# Fitting a helical minibinder to a fungal 14-3-3 protein

A lone phenylalanine lay among the leucines, isoleucines and charged side chains of a mostly helical site on the target, a 14-3-3 domain-containing protein from Agaricomycetes.

Target sequence: MSSASTTLDRAQTFLLAKVAEEAERWDDSIASLKSIVSMGAQLSSEERNLVSVAYKNKTGTLRNSWRAVDTLEKREAQSSRTSRRLTLIRKARGDIERELERACQDVLNLISAHLLPAASPGEERVFYHKMQGDYYRYLYEFAPIKERERYGTLSLEAYKTAYKHALGTLEPWHPTRLGLALNFAVYFRDVCASPIRACHLAKHAFDEAINALVKLPEDTYKDSLMILQLLRDDLILWSSEINQQDGNANGETA

Starting minibinder, 85 residues: SDDDADQDAKLDEAIRNFFIIQDLLYSSIALDVLFDGSFDADDVRRAVRETERTLLFLKRRILRRFSSGRGGRRRARKVRRVLGL

Backbone model:
């Protein structure tokens, strides 16, 4: 066990993880959550969600930074400016990419080495395979061309594994299944460049869920409704993108 | 009083969820029109009828759930007024 000055039980350690998350100290939250995993790798729903939030926050700021520098680099490359400015911008991008890659690999290793082996069938395995899909997709976003295809394939295989398991073990309205559908549709839009396939998956998941959900008591589906609203918002947005593409190619309807 | 406040809060949540479901069900029809080129006016009319039947079922279930016990008449009156029964 740890030294006497650090002998906290699981519930105390989880409180510290939550406090760190509230304080926006995501590395501290992750460290506490890893300590929880060392006490027993099968996580409760609340513990799983905090792991997801902590890594989402950590990688989210890095992904935003990467996008800003990528945009800046593209603008500078179009200019007749000196190559020294491009060199400095590319170095800054490389630093961000190394940090982001470490964060993505860290959570992928935690999942593969500890969380998945301890997961029960059903929601837990769907959740972790979905997370694998997510973090391989984030790696895809900035990877060199040579690595991009590999990360795109790993992301697809993880999402497919999660989806197959969700179809066999979770109801269509289940928030974890809906969250998977949401992110898998984003995979089709962003990695496959196919808003049509993204909409097909999202629309199917949306319809299955809303038709099944109306049969449930009103106080059991609040989280499902929230995710359904997100699916609806994406469908509206992506239909607009498809229409703009059709309009540029002299679309079928005026 | 605690039981009444709890039931009032649950009723408010049920009413909010009802309007979210209503919006999502009509959005589903609008999305069918957008994405399915064979979804014609007869399909829309049929889908609207099915949606109205589902919404009536939900209204009646909410009414039944919240009409009993202490405060049940007050809650039933609110349900009928707000949901249009």
């Amino acid at each position: 066990m740890s030294s006497a000055s650090t002998t906290l039980d699981r519930a105390q350690t989880f409180l510290l993880a939550k406090v760190a998350e509230e304080a926006e100290r995501w590395d501290d939250s992750i460290a506490s959550l890893k300590s929880i995993v060392s006490m027993g790798a099968q996580l409760s729903s609340e513990e799983r969600n905090l792991v997801s939030v902590a890594y989402k926050n950590k990688t989210g700021t890095l992904r935003n930074s990467w996008r800003a520098v990528d945009t800046l680099e593209k603008r500078e490359a179009q200019s007749s400016r000196t190559s020294r400015r491009l060199t400095l911008i590319r170095k800054a991008r490389g630093d961000i990419e190394r940090e982001l890659e470490r964060a993505c690999q860290d959570v992928l290793n935690l999942i593969s080495a500890h969380l998945l082996p301890a997961a029960s069938p059903g929601e837990e395995r769907v959740f972790y395979h979905k997370m694998q899909g997510d973090y391989y997709r984030y790696l895809y976003e900035f990877a060199p061309i040579k690595e991009r295809e590999r990360y795109g394939t790993l992301s697809l295989e993880a999402y497919k594994t999660a989806y197959k398991h969700a179809l066999g073990t979770l109801e269509p309205w289940h928030p974890t299944r809906l969250g998977l559908a949401l992110n898998f549709a984003v995979y089709f839009r962003d990695v496959c460049a196919s808003p049509i396939r993204a909409c097909h998956l999202a629309k199917h998941a949306f319809d299955e869920a809303i038709n099944a959900l109306v049969k449930l008591p009103e106080d059991t589906y609040k989280d499902s409704l929230m995710i359904l609203q997100l699916l609806r918002d994406d469908l509206i947005l992506w239909s607009s993108e498809i229409n703009q593409q059709d309009g540029n190619a002299n679309g079928e309807t005026a | 009083s605690d039981d009444d406040a709890d039931q009032d809060a649950k009723l408010d949540e049920a009413i909010r969820n009802f309007f979210i479901i209503q919006d999502l069900l009509y959005s589903s029809i609008a999305l069918d029109v957008l994405f399915d080129g064979s979804f014609d006016a007869d399909d829309v009319r049929r889908a609207v009828r099915e949606t109205e039947r589902t919404l009536l079922f939900l209204k009646r279930r909410i009414l039944r759930r919240f009409s009993s016990g202490r405060g049940g008449r007050r809650r039933a009156r609110k349900v009928r007024r707000v949901l249009g029964l």

The binder's first helix ran across the target's Phe206, Ile210, Leu225 and Leu235 and formed salt bridges with Lys203 and Arg232. Its second helix met the target's stretch from Val214 to Asp219. All structures here were computed, and each effect on binding was a judgment drawn from the modelled interface, with nothing measured. Each candidate was built on the current lead, the best design up to that point, and compared with it.

## Nonpolar side chains on both helices

The first candidate put threonine in place of Leu24, a first-helix residue that nestled among the target's Phe206, Ile210, Leu228, Gln229 and Arg232. Predicted affinity was far lower, and the starting design remained the lead. The binder could no longer be placed reliably on the target. Threonine is shorter, more polar and less suited to a helix than leucine, so it probably filled this largely greasy hollow poorly.

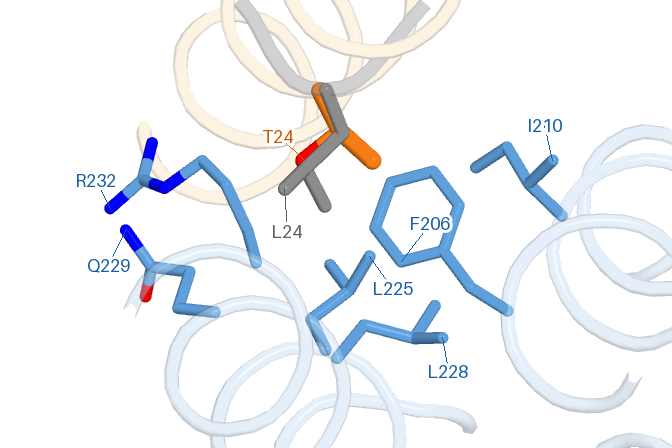
Threonine (orange) in place of Leu24 (gray), with the target's Phe206, Ile210, Leu225, Leu228, Gln229 and Arg232 in blue. In every panel, a dashed line is a polar contact in that particular model; a bond that most other predictions lack is treated as absent in the text.

Two turns along came aspartate in place of Leu31, which had rested against the target's Lys203, Leu235 and Ile236. This candidate was predicted to bind far worse and gave no trustworthy arrangement of the complex. Taking a carboxylate out of water and setting it against hydrocarbon is costly, and the nearby lysine apparently could not compensate.

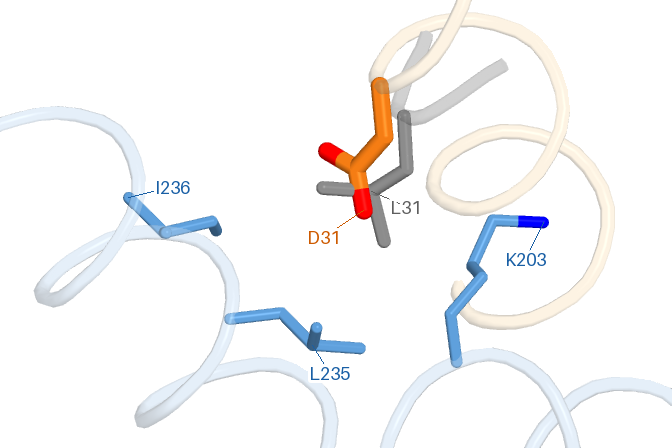
Aspartate in place of Leu31, overlaid on the earlier complex beside the target's Lys203, Leu235 and Ile236.

On the second helix, arginine went in place of Ile62, whose partner was the target's Glu218. Predicted affinity fell steeply. The binder's position became uncertain, so no new contacts could be read. Arginine might have been expected to pair with glutamate, and the old contact alone did not explain so large a loss.

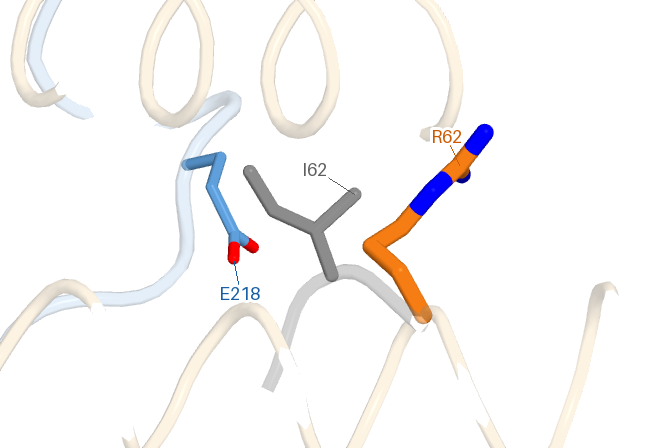
Arginine in place of Ile62, overlaid on the earlier complex near the target's Glu218.

Leucine in place of Phe35 altered the far end of the first helix, where the ring had touched the target's Cys199, Leu235 and Ser239. The candidate was predicted to bind far better and became the current lead. Leucine kept Cys199 and Ser239 but gave up Leu235, so added contact was not the explanation. A smaller side chain that was still nonpolar may have let the helix settle more comfortably.

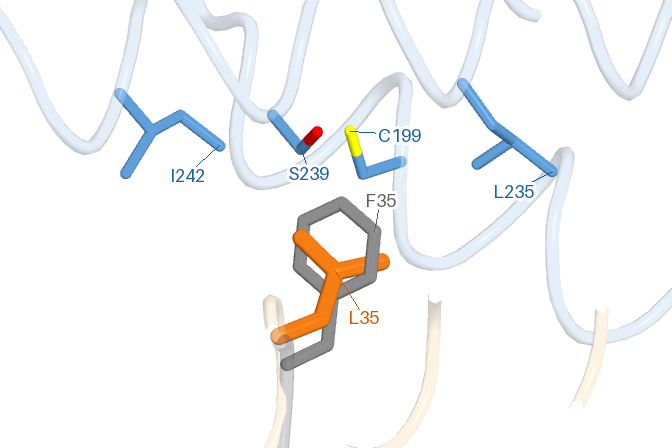
Leucine in place of Phe35, with the target's Cys199, Leu235, Ser239 and Ile242.

## Around the target's loop and Tyr221

The next swap was tryptophan in place of Arg61. This second-helix arginine had hydrogen-bonded to the target's backbone at Val214, Lys215 and Leu216 and formed a salt bridge with Glu218. Predicted affinity was about the same, and the swap was not kept. Tryptophan lay against the target's Pro217, Glu218 and Asp219, while the binder's Phe57 and Leu58 also reached Pro217. Meanwhile the binder's Asn17 lost Tyr221, and its Arg65 lost a salt bridge to Glu218. New packing seemed roughly to repay the lost interactions.

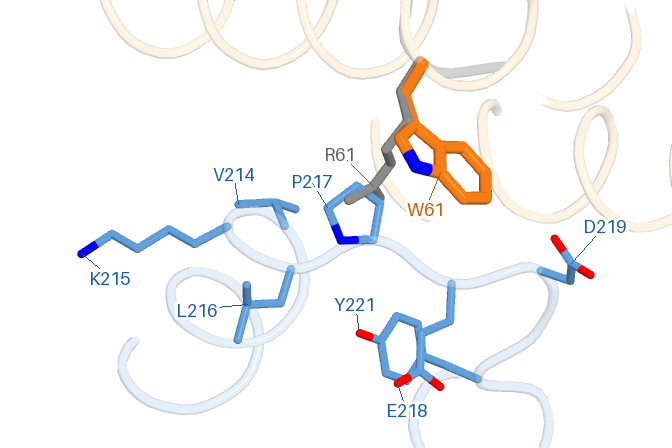
Tryptophan in place of Arg61, with the target's Val214 through Asp219 and Tyr221.

Tyrosine in place of Asn17 enlarged a first-helix residue that leaned on the target's Tyr221 and Leu225. The candidate was predicted to bind about as well as the current lead, which stayed. The ring kept both neighbors and added Lys222, but touching a flexible lysine was probably worth little.

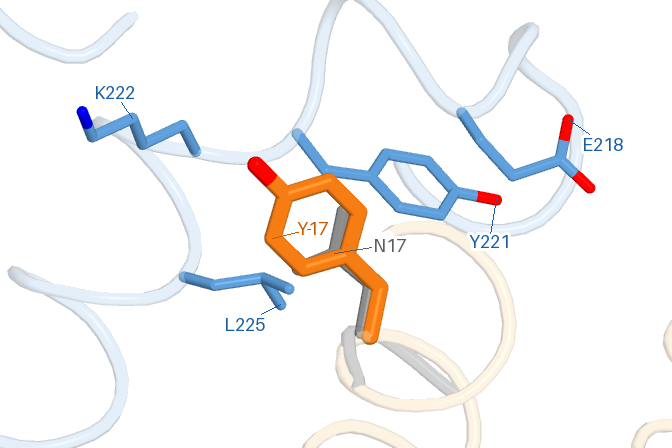
Tyrosine in place of Asn17, with the target's Glu218, Tyr221, Lys222 and Leu225.

## Along the first helix

One candidate combined glutamate in place of Asp23 with glycine in place of Leu31. The aspartate had formed a salt bridge with the target's Arg232, and the leucine had covered Lys203, Leu235 and Ile236. Predicted affinity was far lower. The binder shifted, neither new residue held a lasting contact, and its Leu35 parted from the target's Ser239. Glycine removes packing and loosens helices, a plausible cause, though the lost salt bridge could also have contributed.

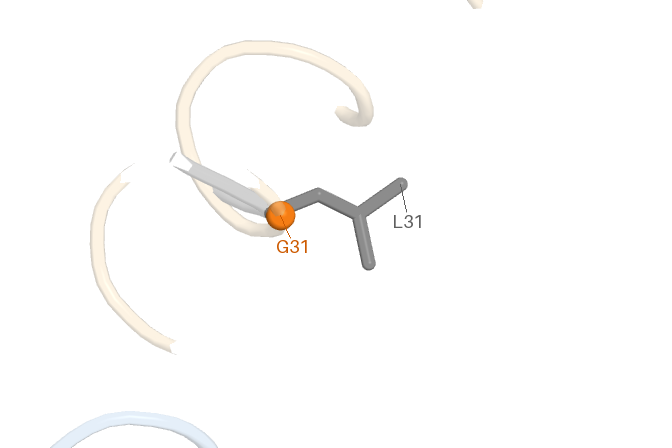
Glycine in place of Leu31, with the designs overlaid and no target residue near enough to draw.

Another carried serine in place of both Ala14 and Leu34. The alanine had touched the target's Glu218, while the leucine only grazed Ser239 and Asn243. This pair was predicted to bind better, and both serines joined Leu35 in the current lead. Ser14 hydrogen-bonded to Glu218 and Ser34 to Asn243, and the binder's Arg61 gained a hydrogen bond to the target's Tyr221. Small hydroxyl groups plausibly suited these polar margins, although this comparison could not divide the credit.

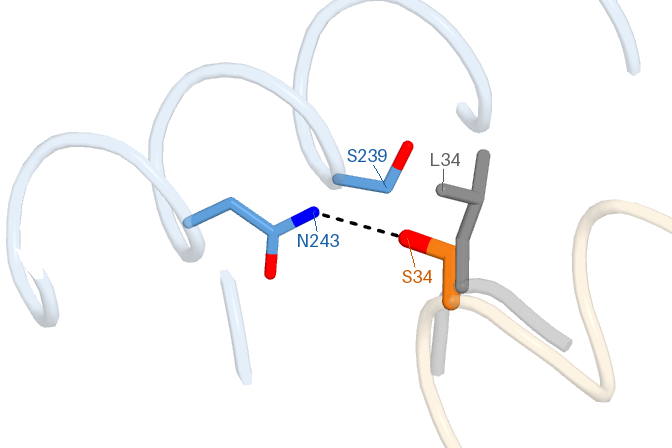
Serine in place of Leu34, with the target's Ser239 and Asn243.

Leucine in place of Asp6 changed an early first-helix position that had no regular partner on the target. Predicted affinity hardly moved, and the aspartate was retained. Leucine found no partner either, presumably because it lay too far from the site.

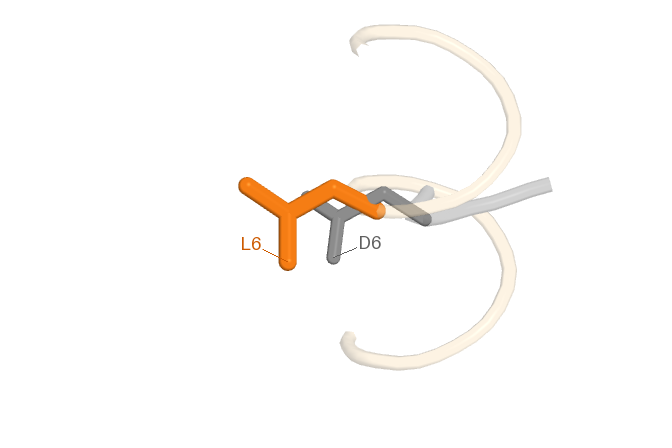
Leucine in place of Asp6, with no target residue close enough to show.

## The second helix and the loop before it

Tryptophan in place of Leu58 came together with asparagine in place of Arg65. The leucine had sat against the target's Val214, and the arginine had paired with Glu218. The candidate was predicted to bind worse. Tryptophan reached Val214 and Tyr221, but asparagine made no lasting contact, and the binder's Arg61 lost its hydrogen bond to Tyr221. Crowding by the ring, the missing salt bridge, or both could have been responsible.

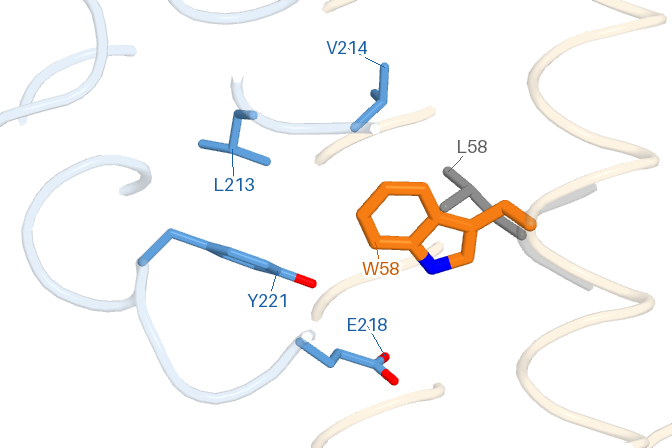
Tryptophan in place of Leu58, with the target's Leu213, Val214, Glu218 and Tyr221.

In the binder's loop, serine went in place of Asp40, which had no consistent contact with the target. Predicted affinity was higher, and Ser40 was carried forward in the current lead. Serine did not engage the target either, so the contacts left the gain unexplained. An indirect effect on loop shape or overall charge was possible.

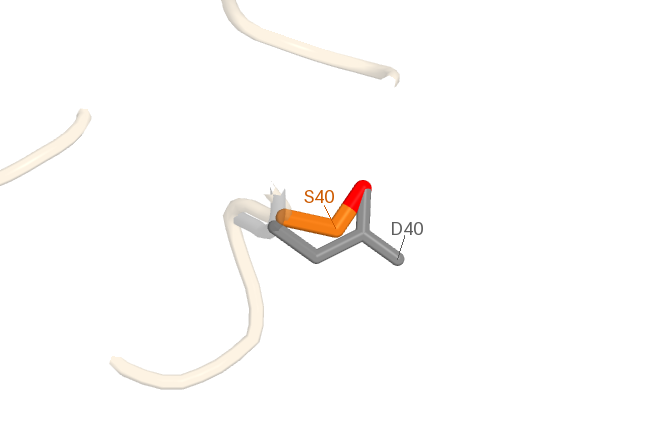
Serine in place of Asp40, with no target residue within drawing range.

## The middle and far end of the first helix

Leucine in place of Ser34 restored the starting residue where serine had hydrogen-bonded to the target's Asn243. Predicted affinity was essentially unchanged, so serine stayed. Leucine traded that bond for packing against Ser239. Either side chain evidently served, which suggested that the earlier gain from the paired serines owed more to Ser14.

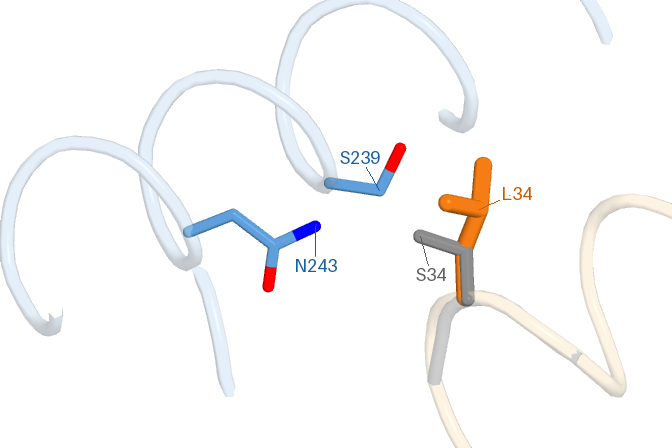
Leucine in place of Ser34, with the target's Ser239 and Asn243.

Glutamine in place of Leu24 was then paired with glutamate in place of Leu35. Leu24 had occupied the hollow by the target's Phe206, Ile210 and Leu228, and Leu35 had met Cys199 and Ser239. The result was predicted to bind far worse. No dependable placement of the binder emerged. Making both packing residues polar probably removed too much hydrophobic contact, but their separate shares could not be told from this pair.

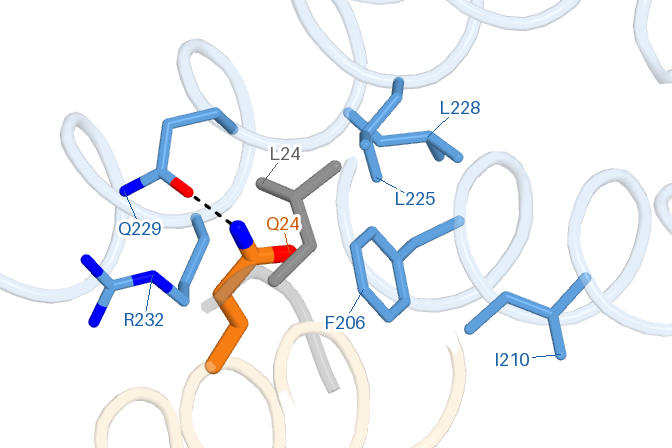
Glutamine in place of Leu24, with the target's Phe206, Ile210, Leu225, Leu228, Gln229 and Arg232.

The next candidate had glutamate in place of Leu25, a neighbor of the target's Ile210, and serine in place of Leu31, a neighbor of Lys203, Leu235 and Ile236. Its predicted affinity was much lower. The binder was modelled in a different position, with Glu25 touching the target's Leu156, pairing with Lys160 and lying near the like-charged Glu157. Ser31 had no stable partner. The new salt bridge likely reflected a binder displaced by the loss of its nonpolar face.

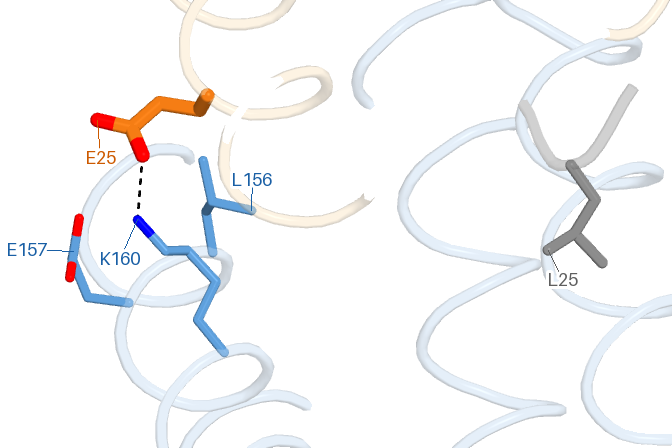
Glutamate in place of Leu25, with the designs overlaid beside the target's Leu156, Glu157 and Lys160.

## Between the target's Val214 and Tyr221

Methionine was tried in place of Arg61, which by now hydrogen-bonded to the target's Tyr221 and the backbone of Leu216. This candidate was predicted to bind worse. Methionine held no persistent contact. It apparently offered neither arginine's hydrogen bonds nor the broad ring that had let tryptophan break even in an earlier lead.

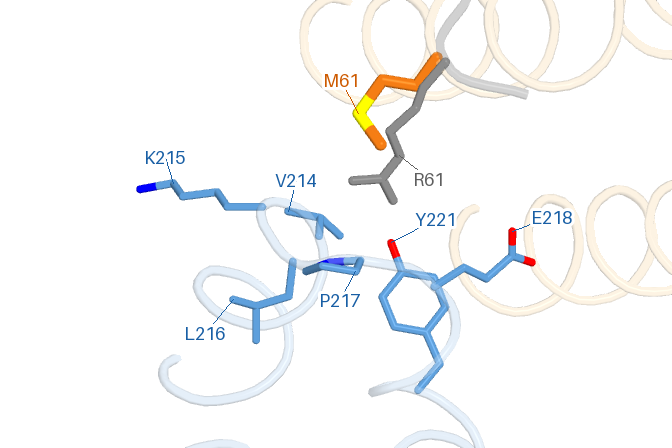
Methionine in place of Arg61, with the target's Val214 through Glu218 and Tyr221.

Phenylalanine in place of Leu58 changed a residue that, in the current lead, only brushed the target's Val214 and Tyr221. Predicted affinity was lower. The ring pressed against Leu213, Val214 and Tyr221. Elsewhere the binder's Ser28 gained contact with Phe206 and its Phe57 with Val214, while its Thr54 lost Val214. As with tryptophan here, extra bulk may have nudged the helices away from their best fit, even while adding contacts.

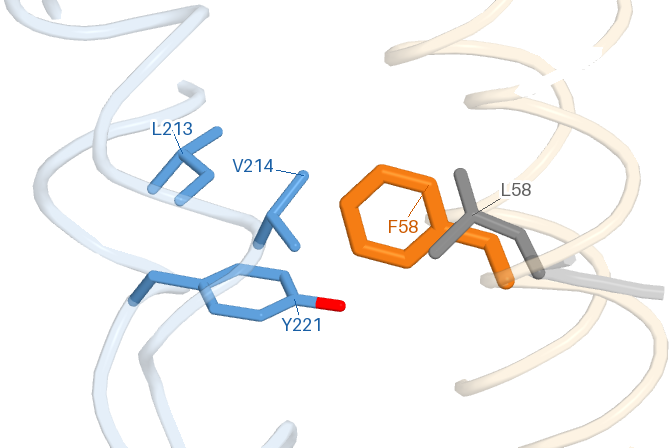
Phenylalanine in place of Leu58, with the target's Leu213, Val214 and Tyr221.

## The nonpolar face and its flank

Glutamine in place of Leu24 was also tested alone, at the position surrounded by the target's Phe206, Ile210, Leu228, Gln229 and Arg232. The candidate was predicted to bind far worse. Glutamine still touched Phe206 and hydrogen-bonded to Gln229, but the other packing disappeared. The binder's Leu31 also lost Ile236, and its Arg61 lost the bond to Tyr221. Together with the threonine result, this implied a need for hydrocarbon here that a hydrogen bond could not meet.

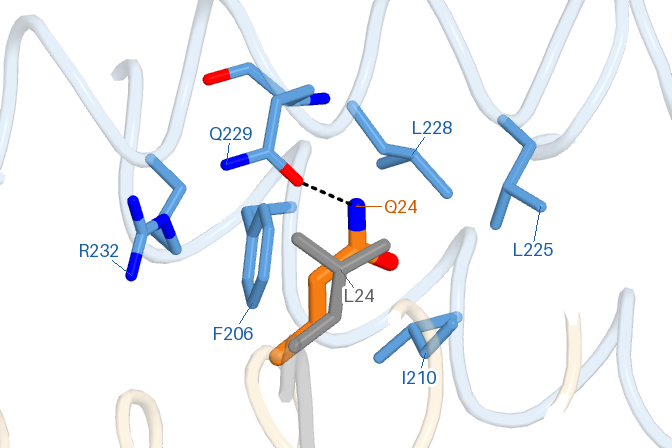
Glutamine in place of Leu24, amid the target's Phe206, Ile210, Leu225, Leu228, Gln229 and Arg232.

Aspartate in place of Leu31 was combined with lysine in place of Ile62. The leucine had lain on the target's Lys203, Leu235 and Ile236, whereas the isoleucine now only skimmed Glu218. Predicted affinity dropped sharply. The binder adopted another orientation, with Lys62 against the target's Leu225 and Asp31 lacking a steady partner. Aspartate alone had been enough for a large loss earlier, so lysine's own effect remained unknown.

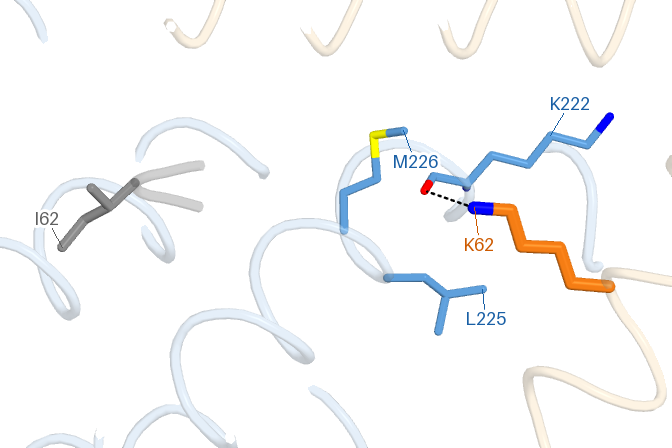
Lysine in place of Ile62, with the designs overlaid near the target's Lys222, Leu225 and Met226.

## The whole interface

The best design overall carried serine in place of Ala14, Leu34 and Asp40, and leucine in place of Phe35. It was predicted to bind far better than the start, and its interface was modelled with confidence.

Final sequence: SDDDADQDAKLDESIRNFFIIQDLLYSSIALDVSLDGSFSADDVRRAVRETERTLLFLKRRILRRFSSGRGGRRRARKVRRVLGL

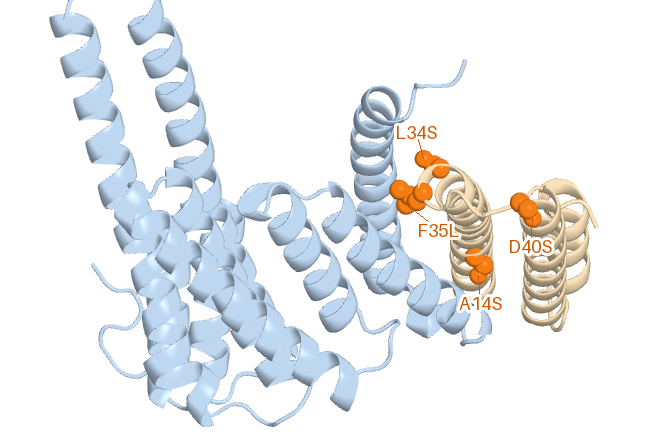
The final complex, with the target pale blue, the binder pale orange and the side chains that differ from the start as orange spheres.

The predictions favored a binder whose first helix presented a stripe of leucines. Leu24 belonged against the target's Phe206, Ile210 and Leu228, and Leu31 against Leu235 and Ile236. At binder position 35, near the target's Cys199, leucine was much preferred to phenylalanine. Salt bridges from the binder's Asp23 and Asp32 to the target's Arg232 and Lys203 flanked this stripe, though neither was tested alone.

At the margins, the favored binder had serine at position 14, bonded to the target's Glu218, and serine at loop position 40, for reasons the contacts did not reveal. Position 34 accepted serine or leucine, and position 17 asparagine or tyrosine. On the second helix, the predictions supported keeping Leu58 and Ile62, with a side chain at position 61 able to engage the target's loop, as arginine did through hydrogen bonds and tryptophan through packing.

The predictions argued against arginine at binder position 62, methionine at 61 and aromatic bulk at 58. Most consistently, they disfavored designs that gave up Leu24 or Leu31 for a polar, charged or very small residue.